# Stepwise substitutions in a nanobody against 5-hydroxyisourate hydrolase

The target is 5-hydroxyisourate hydrolase from Saccharomycetales.

Target sequence: MVDPITCHILDTTLGKPASNVIVQLYHVSDTSETAKIQQFAISRTDNDGRIKNWTFDQNNADNEKYGIQGNQWVKLVPGVYKIKFLTGKYFINQNNNRTFFPYVEIIFQVDDPDEHYHIPLLLSNHSYTTYRGS

Starting nanobody, numbered sequentially rather than by an antibody scheme: QVQLQESGGGLVQAGGSLRLSCAASGSISRFGEMTWYRQAPGKQREWVATMFPEDITAYASSVEGRFTLSRDNAKNTVYLQMNSLKPEDTAVYYCNLWQRGGYYWGQGTQVTVSS

Here is the predicted structure of the unmutated complex.
Amino acid sequence: MVDPITCHILDTTLGKPASNVIVQLYHVSDTSETAKIQQFAISRTDNDGRIKNWTFDQNNADNEKYGIQGNQWVKLVPGVYKIKFLTGKYFINQNNNRTFFPYVEIIFQVDDPDEHYHIPLLLSNHSYTTYRGS
Amino acid sequence: QVQLQESGGGLVQAGGSLRLSCAASGSISRFGEMTWYRQAPGKQREWVATMFPEDITAYASSVEGRFTLSRDNAKNTVYLQMNSLKPEDTAVYYCNLWQRGGYYWGQGTQVTVSS
């Protein structure tokens, strides 16, 4: 069973899925300048460049607030989220292709908890593109 | 539920062209991803190309410049135009739809490129 938030990373410079990219999920308390941003999940992309399931910190006291019971995401909670892709570790390259994007962060809104939210990332050395997936 | 049907495979001489079709039926999201994969005998499945929402596309380096995705929204169909075919393009080609947290797969269509 896939989690309610997923992602898919394609490396458009090399023309392949971006595997073994570390990706973190955060809850964002609001859209103000003083919003609290708190990580609640982490994973790595598979050989197809996808994350379908996350790992949650069992000791996080706020897990039930995010709809997480044990190591399962049982309910998507409406709110503001951030997904952080550790693209710098992915890009390390010795042929003068320096990392312009040490990481990529995308903040998005979840309004309807019954929908699935999919965050694709088309990633190159010098640009990236995202859009709302399903 | 969603059903996918591939068509357009066959036998073709090197340098030739084929157009594969993947027709989707059922409840189709405009936010879905349609992907072509291929698998040659004795090899792992290989990503070929993905059509994202808004006709944004990405291609494997081995096919870029030779293969082109297009879409007919009225028919819920994605096409893979394959030009300048090479013997190494020989494989079963699979259509995949990712939408609403689920995978849907076609049965595959055989493409054979003879020298």

All structures and outcomes here are computed predictions, and none has been checked by experiment.

## Step 1: Ala58Lys

Against the starting design, Ala58Lys is predicted to leave the nanobody a poorer binder. In CDR2, alanine only grazes the target's Leu10, Thr12 and Leu122, whereas lysine presses against them, plausibly placing its charge on too greasy a patch. The binder's Arg45 gains a salt bridge to target Asp48, but hydrogen bonds from Tyr37 to that aspartate and from Ser29 to target Ser134 disappear. Alanine stays.

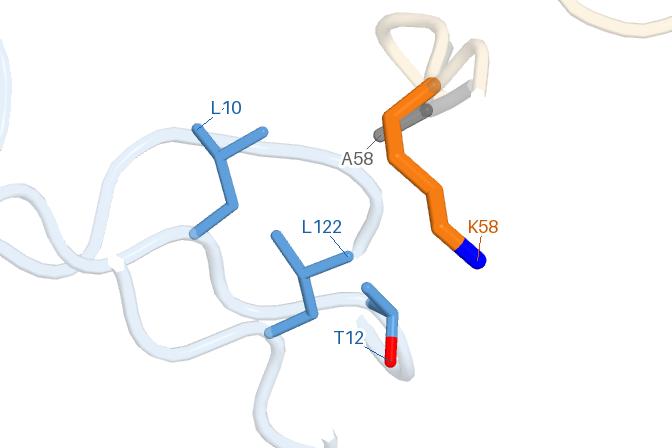
Ala58Lys beside target Leu10, Thr12 and Leu122, with the old side chain gray, the new one orange and target residues blue. Only one of the repeated predictions is pictured each time, with dashes for its possible hydrogen bonds; the text counts only contacts that most of the models share.

## Step 2: Ser29Val, Thr35Val and Arg100Ala

The modelled interaction suffers when Ser29Val, Thr35Val and Arg100Ala come together. Valine at CDR1 position 29 cannot make serine's side-chain hydrogen bond to Ser134, the target's last residue. Position 35 brushes target Arg50 either way, and Ala100 in CDR3 keeps only part of arginine's backbone bonding to Ser134. A looser hold on this tail may be responsible, although the binder's Arg30 gains a bond to it. None of the three is kept.

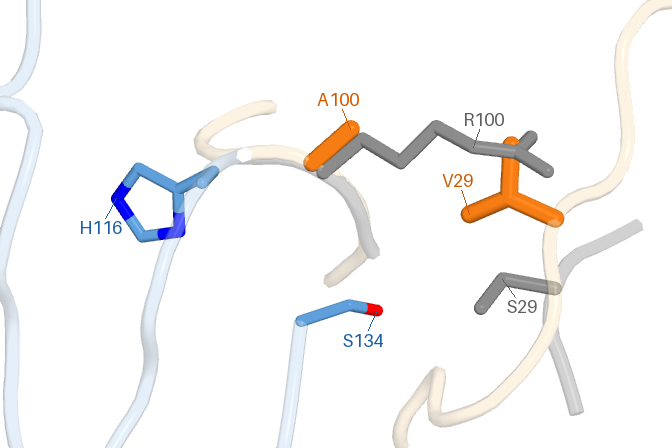
Arg100Ala and Ser29Val with target His116 and Ser134.

## Step 3: Phe31Gln, Trp98Gln and Gly101Thr

With Phe31Gln, Trp98Gln and Gly101Thr, affinity is estimated to be far lower than that of the working design. The variant cannot be placed reliably, so only the old contacts offer clues. Phe31 in CDR1 lies along target Arg132, Gly133 and Ser134. In CDR3, Trp98 covers target Thr6, Lys52 and His118, and the Gly101 backbone bonds to target His116. Losing both aromatic surfaces could be costly, as could crowding the glycine site. The set is dropped.

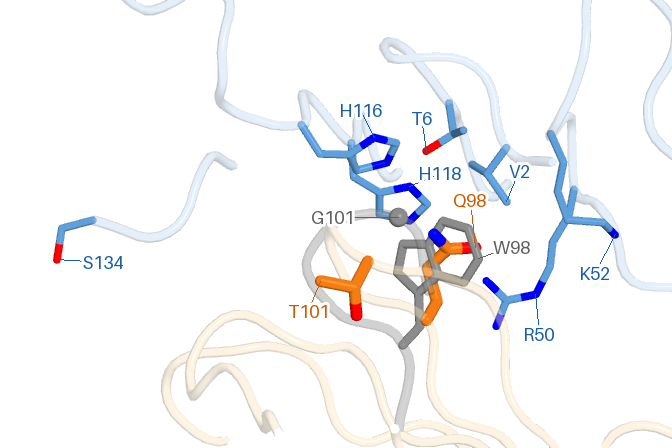
Trp98Gln and Gly101Thr with target Thr6, Arg50, Lys52, His116, His118 and Ser134.

## Step 4: Glu54Phe

As a result of Glu54Phe, predicted affinity decreases. Neither side chain at this CDR2 position makes lasting contact with the target, so the contacts do not explain the loss. Glutamate remains.

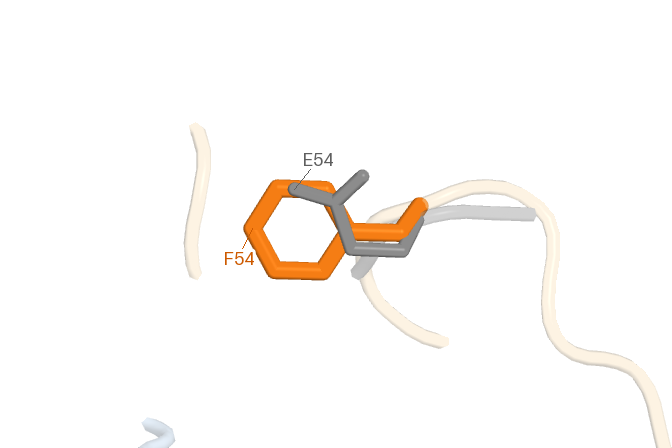
Glu54Phe, with no target residue close enough to draw.

## Step 5: Glu33Lys

Glu33Lys is expected to make a much poorer binder, with no dependable position on the target. Glu33 in CDR1 forms a salt bridge with target Arg50 and hydrogen bonds with target His8 and His118. Lysine reverses the charge, probably turning attraction to the arginine into repulsion. It is discarded.

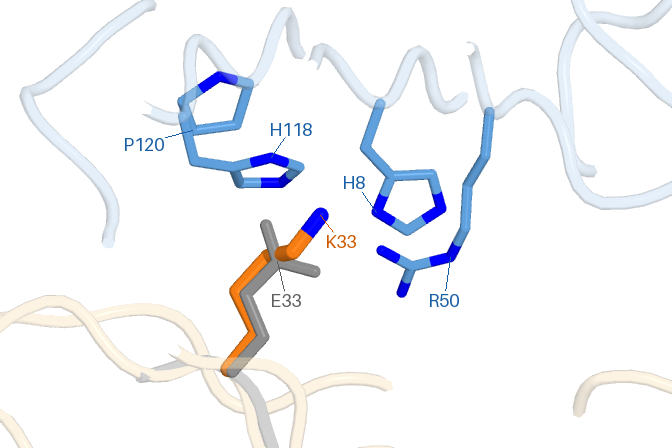
Glu33Lys, laid onto the earlier design's pose, with target His8, Arg50, His118 and Pro120.

## Step 6: Glu33Asp

The computed interaction also suffers badly with Glu33Asp, and again no trustworthy arrangement emerges. Aspartate keeps the negative charge but is one methylene shorter. The likely lesson is that reach matters as well as charge in bridging the target's His8, Arg50 and His118. Glu33 stays.

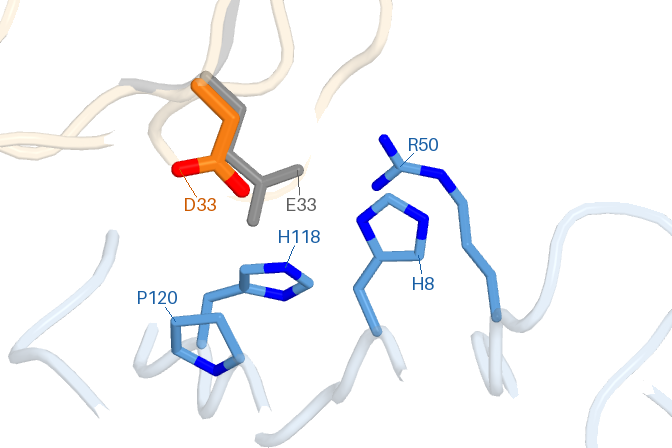
Glu33Asp with target His8, Arg50, His118 and Pro120.

## Step 7: Gly101Gln

The Gly101Gln variant's affinity is estimated to be lower than the working design's. Glutamine rests against target His116, replacing glycine's backbone hydrogen bond to it. The binder also loses bonds from Tyr37 to target Asp48 and from Tyr103 to target Arg50, along with some of Arg100's bonding to target Ser134. The added side chain seems to shift CDR3, and glycine is retained.

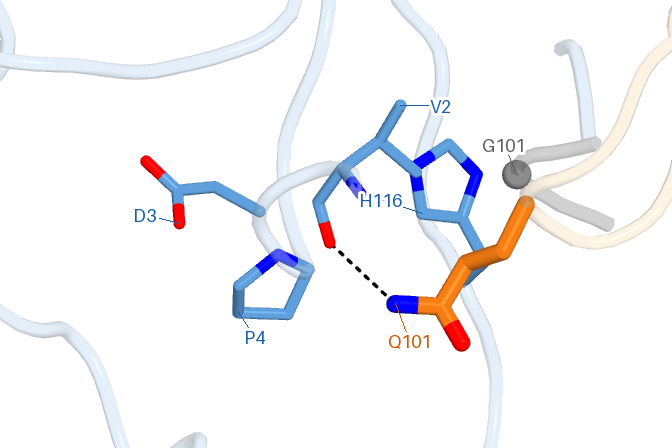
Gly101Gln with target Val2, Asp3, Pro4 and His116.

## Step 8: Phe31Arg

Phe31Arg increases predicted affinity. Arginine keeps phenylalanine's contact with target Arg132, Gly133 and Ser134, and its backbone bonds to Ser134, despite bringing a like charge near Arg132. A long, polar side chain may suit this chain end better than a ring, though no new bond accounts for the gain. Arg31 enters the working design.

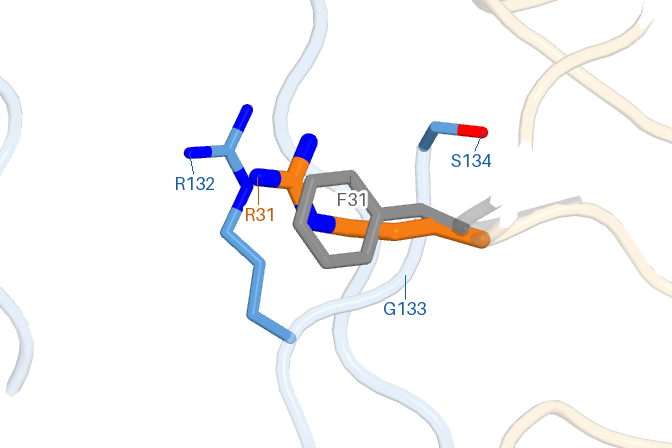
Phe31Arg with target Arg132, Gly133 and Ser134.

## Step 9: Ala58Lys with Arg31 in place

Against the updated working design, Ala58Lys is again predicted to give a poorer binder. Lysine once more leans on target Leu10, Thr12 and Leu122, and the binder again trades Tyr37's hydrogen bond to target Asp48 for a salt bridge from Arg45. The repetition suggests that this bulky, charged residue nudges the whole interface. Ala58 is kept.

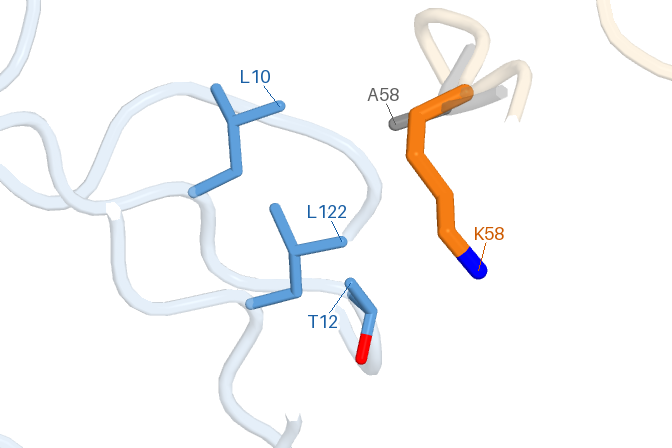
Ala58Lys with target Leu10, Thr12 and Leu122.

## Step 10: Tyr59Phe

The modelled interaction is essentially unaffected by Tyr59Phe. Either ring at this CDR2 position only skims target Gly15, so the hydroxyl appears to contribute little. The working design keeps tyrosine.

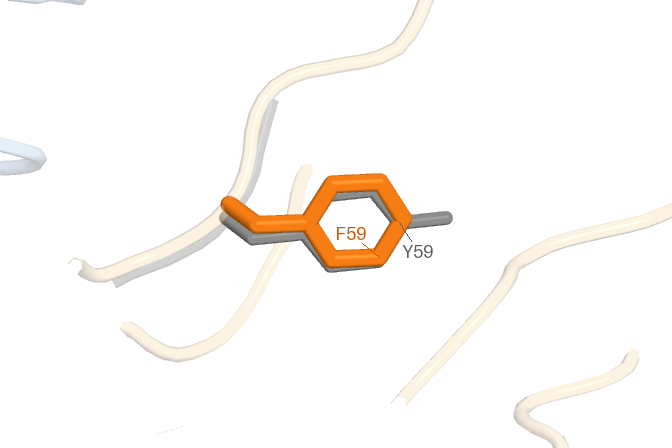
Tyr59Phe, with no target residue within drawing range.

## Step 11: Gly101Pro

For Gly101Pro, estimated affinity is far below that of the working design. Glycine now lightly touches target Val2, His116 and Ser134, while proline reaches only Val2. The binder's Arg100 gains contact with target His116, but it and Trp98 lose hydrogen bonds to the Ser134 backbone, and Tyr37 releases target Asp48. Proline's rigid ring probably prevents the loop shape that glycine allows. It is not adopted.

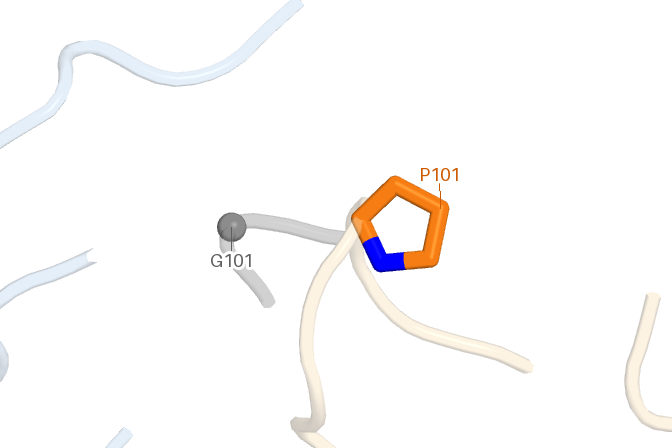
Gly101Pro, with the old binder laid onto the new pose and no target residue close enough to draw.

## Step 12: Arg31Gln, Pro53Ser and Tyr103Lys

As a result of Arg31Gln, Pro53Ser and Tyr103Lys, predicted affinity falls sharply, and the variant's placement becomes uncertain. In the working design, Arg31 follows the target's tail, Pro53 in CDR2 sits against target Tyr131, and Tyr103 in CDR3 lies on target Arg50 and Lys52. Lysine beside those positive residues is a plausible problem, but this step cannot separate the three effects. All are dropped.

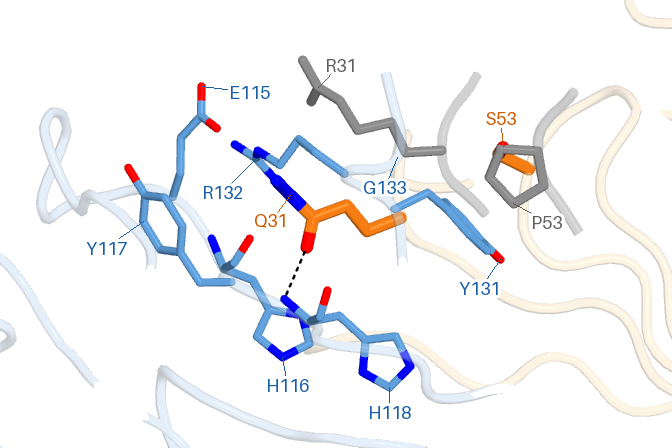
Arg31Gln and Pro53Ser with target Glu115, His116, His118, Tyr131, Arg132 and Gly133.

## Step 13: Gly101Ile

Gly101Ile is predicted to leave the nanobody a much poorer binder. Isoleucine makes only glancing contact with target Val2 and His116. The binder's Arg100 gains a backbone bond to His116, but Tyr37, Trp98 and Tyr103 lose hydrogen bonds to target Asp48, Ser134 and Arg50, respectively. Polar, cyclic and branched replacements have each fared worse, suggesting that the loop needs glycine's smallness or backbone freedom. Gly101 remains.

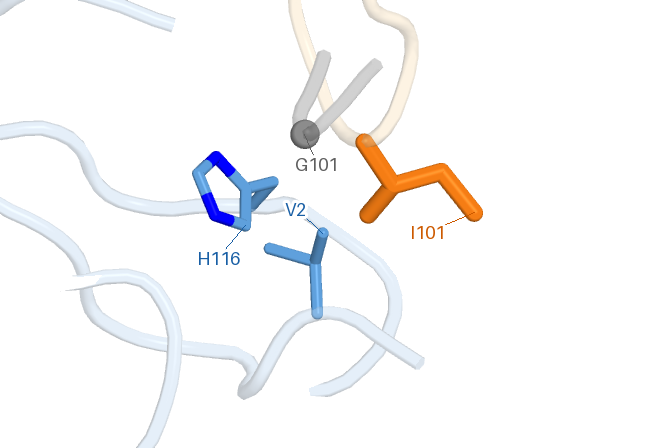
Gly101Ile with target Val2 and His116.

## Step 14: Pro53Ala

The computed interaction benefits from Pro53Ala. Alanine preserves the contact with target Tyr131 and adds a backbone hydrogen bond to it. Unlike proline, alanine has a backbone NH to donate, which may explain the gain. Nearby, the binder's Ile56 loses contact with Tyr131, and Arg31 exchanges a bond to target Ser134 for one to Gly133. Ala53 is carried forward.

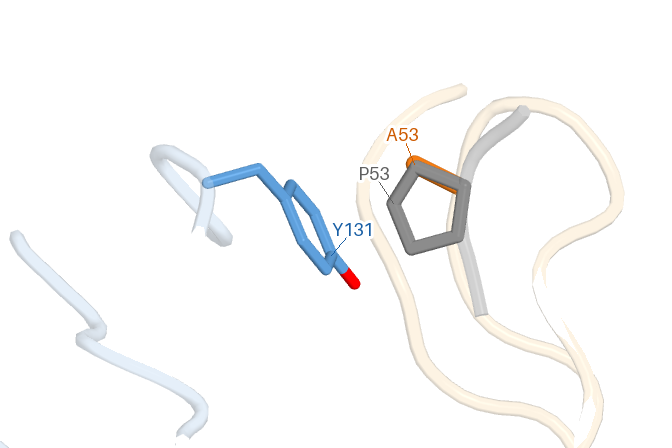
Pro53Ala with target Tyr131.

## Step 15: Arg31Phe

With Arg31Phe, affinity is estimated to be lower than the working design's. Restoring phenylalanine removes the like-charge pairing with target Arg132, but also the close contact with that residue and the hydrogen bond to the target's Gly133 backbone. Arginine's reach and polarity apparently outweigh any repulsion, in agreement with step 8. Arg31 stays.

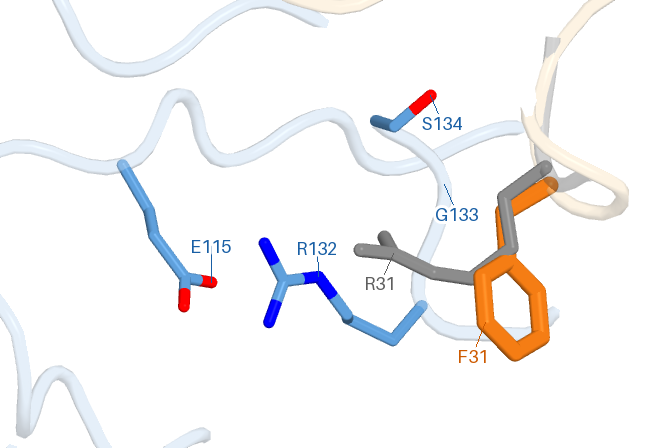
Arg31Phe with target Glu115, Arg132, Gly133 and Ser134.

## Step 16: Ser29Asp, Asp55Gly and Trp98Phe

Together, Ser29Asp, Asp55Gly and Trp98Phe increase predicted affinity. Asp29 maintains the hydrogen bond to target Ser134, while position 55 in CDR2 stays clear of the target. Phe98 settles against target His116 and His118, giving up tryptophan's hydrogen bonds and its contact with target Thr6, Arg50 and Lys52.

Elsewhere, the binder's Arg31 and Arg100 gain backbone bonds to target Tyr131 and Ser134, respectively, while Arg31's bond to target Gly133 and Tyr103's to target Arg50 disappear. The smaller ring may let the loops seat better, but no single substitution can be credited. All three join the working design.

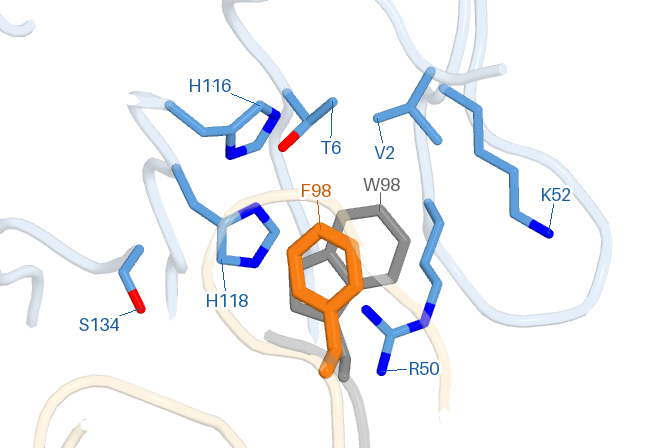
Trp98Phe with target Thr6, Arg50, Lys52, His116, His118 and Ser134.

## Step 17: Tyr59Asp

Tyr59Asp is predicted to leave binding about the same. Aspartate, like tyrosine, only brushes target Gly15. With phenylalanine also neutral, this peripheral position seems tolerant of quite different chemistry. Tyrosine is retained.

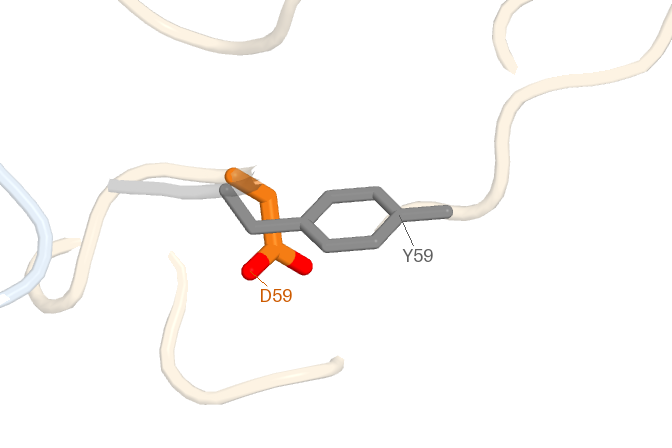
Tyr59Asp, with no target residue near enough to draw.

## The final design

The best design overall comes from step 16 and carries Ser29Asp, Phe31Arg, Pro53Ala, Asp55Gly and Trp98Phe. It is predicted to bind far better than the starting nanobody, with a confidently modelled interface.

Final sequence: QVQLQESGGGLVQAGGSLRLSCAASGSIDRRGEMTWYRQAPGKQREWVATMFAEGITAYASSVEGRFTLSRDNAKNTVYLQMNSLKPEDTAVYYCNLFQRGGYYWGQGTQVTVSS

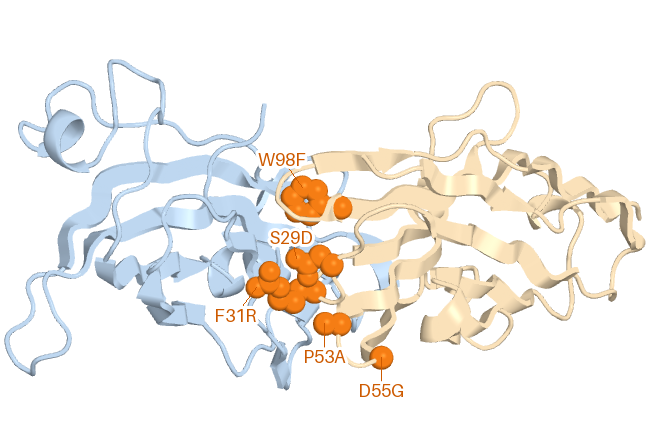
The whole final complex, with the target pale blue, the binder pale orange and side chains that differ from the start shown as orange spheres.

## What this target wants from a binder

The predictions favor glutamate at binder position 33, with the charge and length to engage target His8, Arg50 and His118. Around it, the models place aromatic side chains: Phe98 against the target's His116 and His118, Tyr103 on its Arg50 and Lys52, and Phe52 on its Leu10, Pro120, Leu122 and Tyr131. The framework contributes too, although Tyr37 at target Asp48, Trp47 across target Leu10 and Gly15 to Pro17, and Ser61 at the target's Gly15 backbone are never varied.

Along the target's tail, from Tyr131 to Ser134, the predictions favor hydrogen bonding, much of it through the binder's backbone. That means arginine over phenylalanine at 31, alanine over proline at 53, and glycine beside Arg100 at 101. A polar residue at 29 also fits, though that evidence comes only from combined substitutions.

The predictions argue against shortening Glu33 or reversing its charge, placing lysine at 58, putting phenylalanine at 54, or adding a side chain at 101. Position 59 leaves room for choice, but neither alternative tried there brings a predicted gain.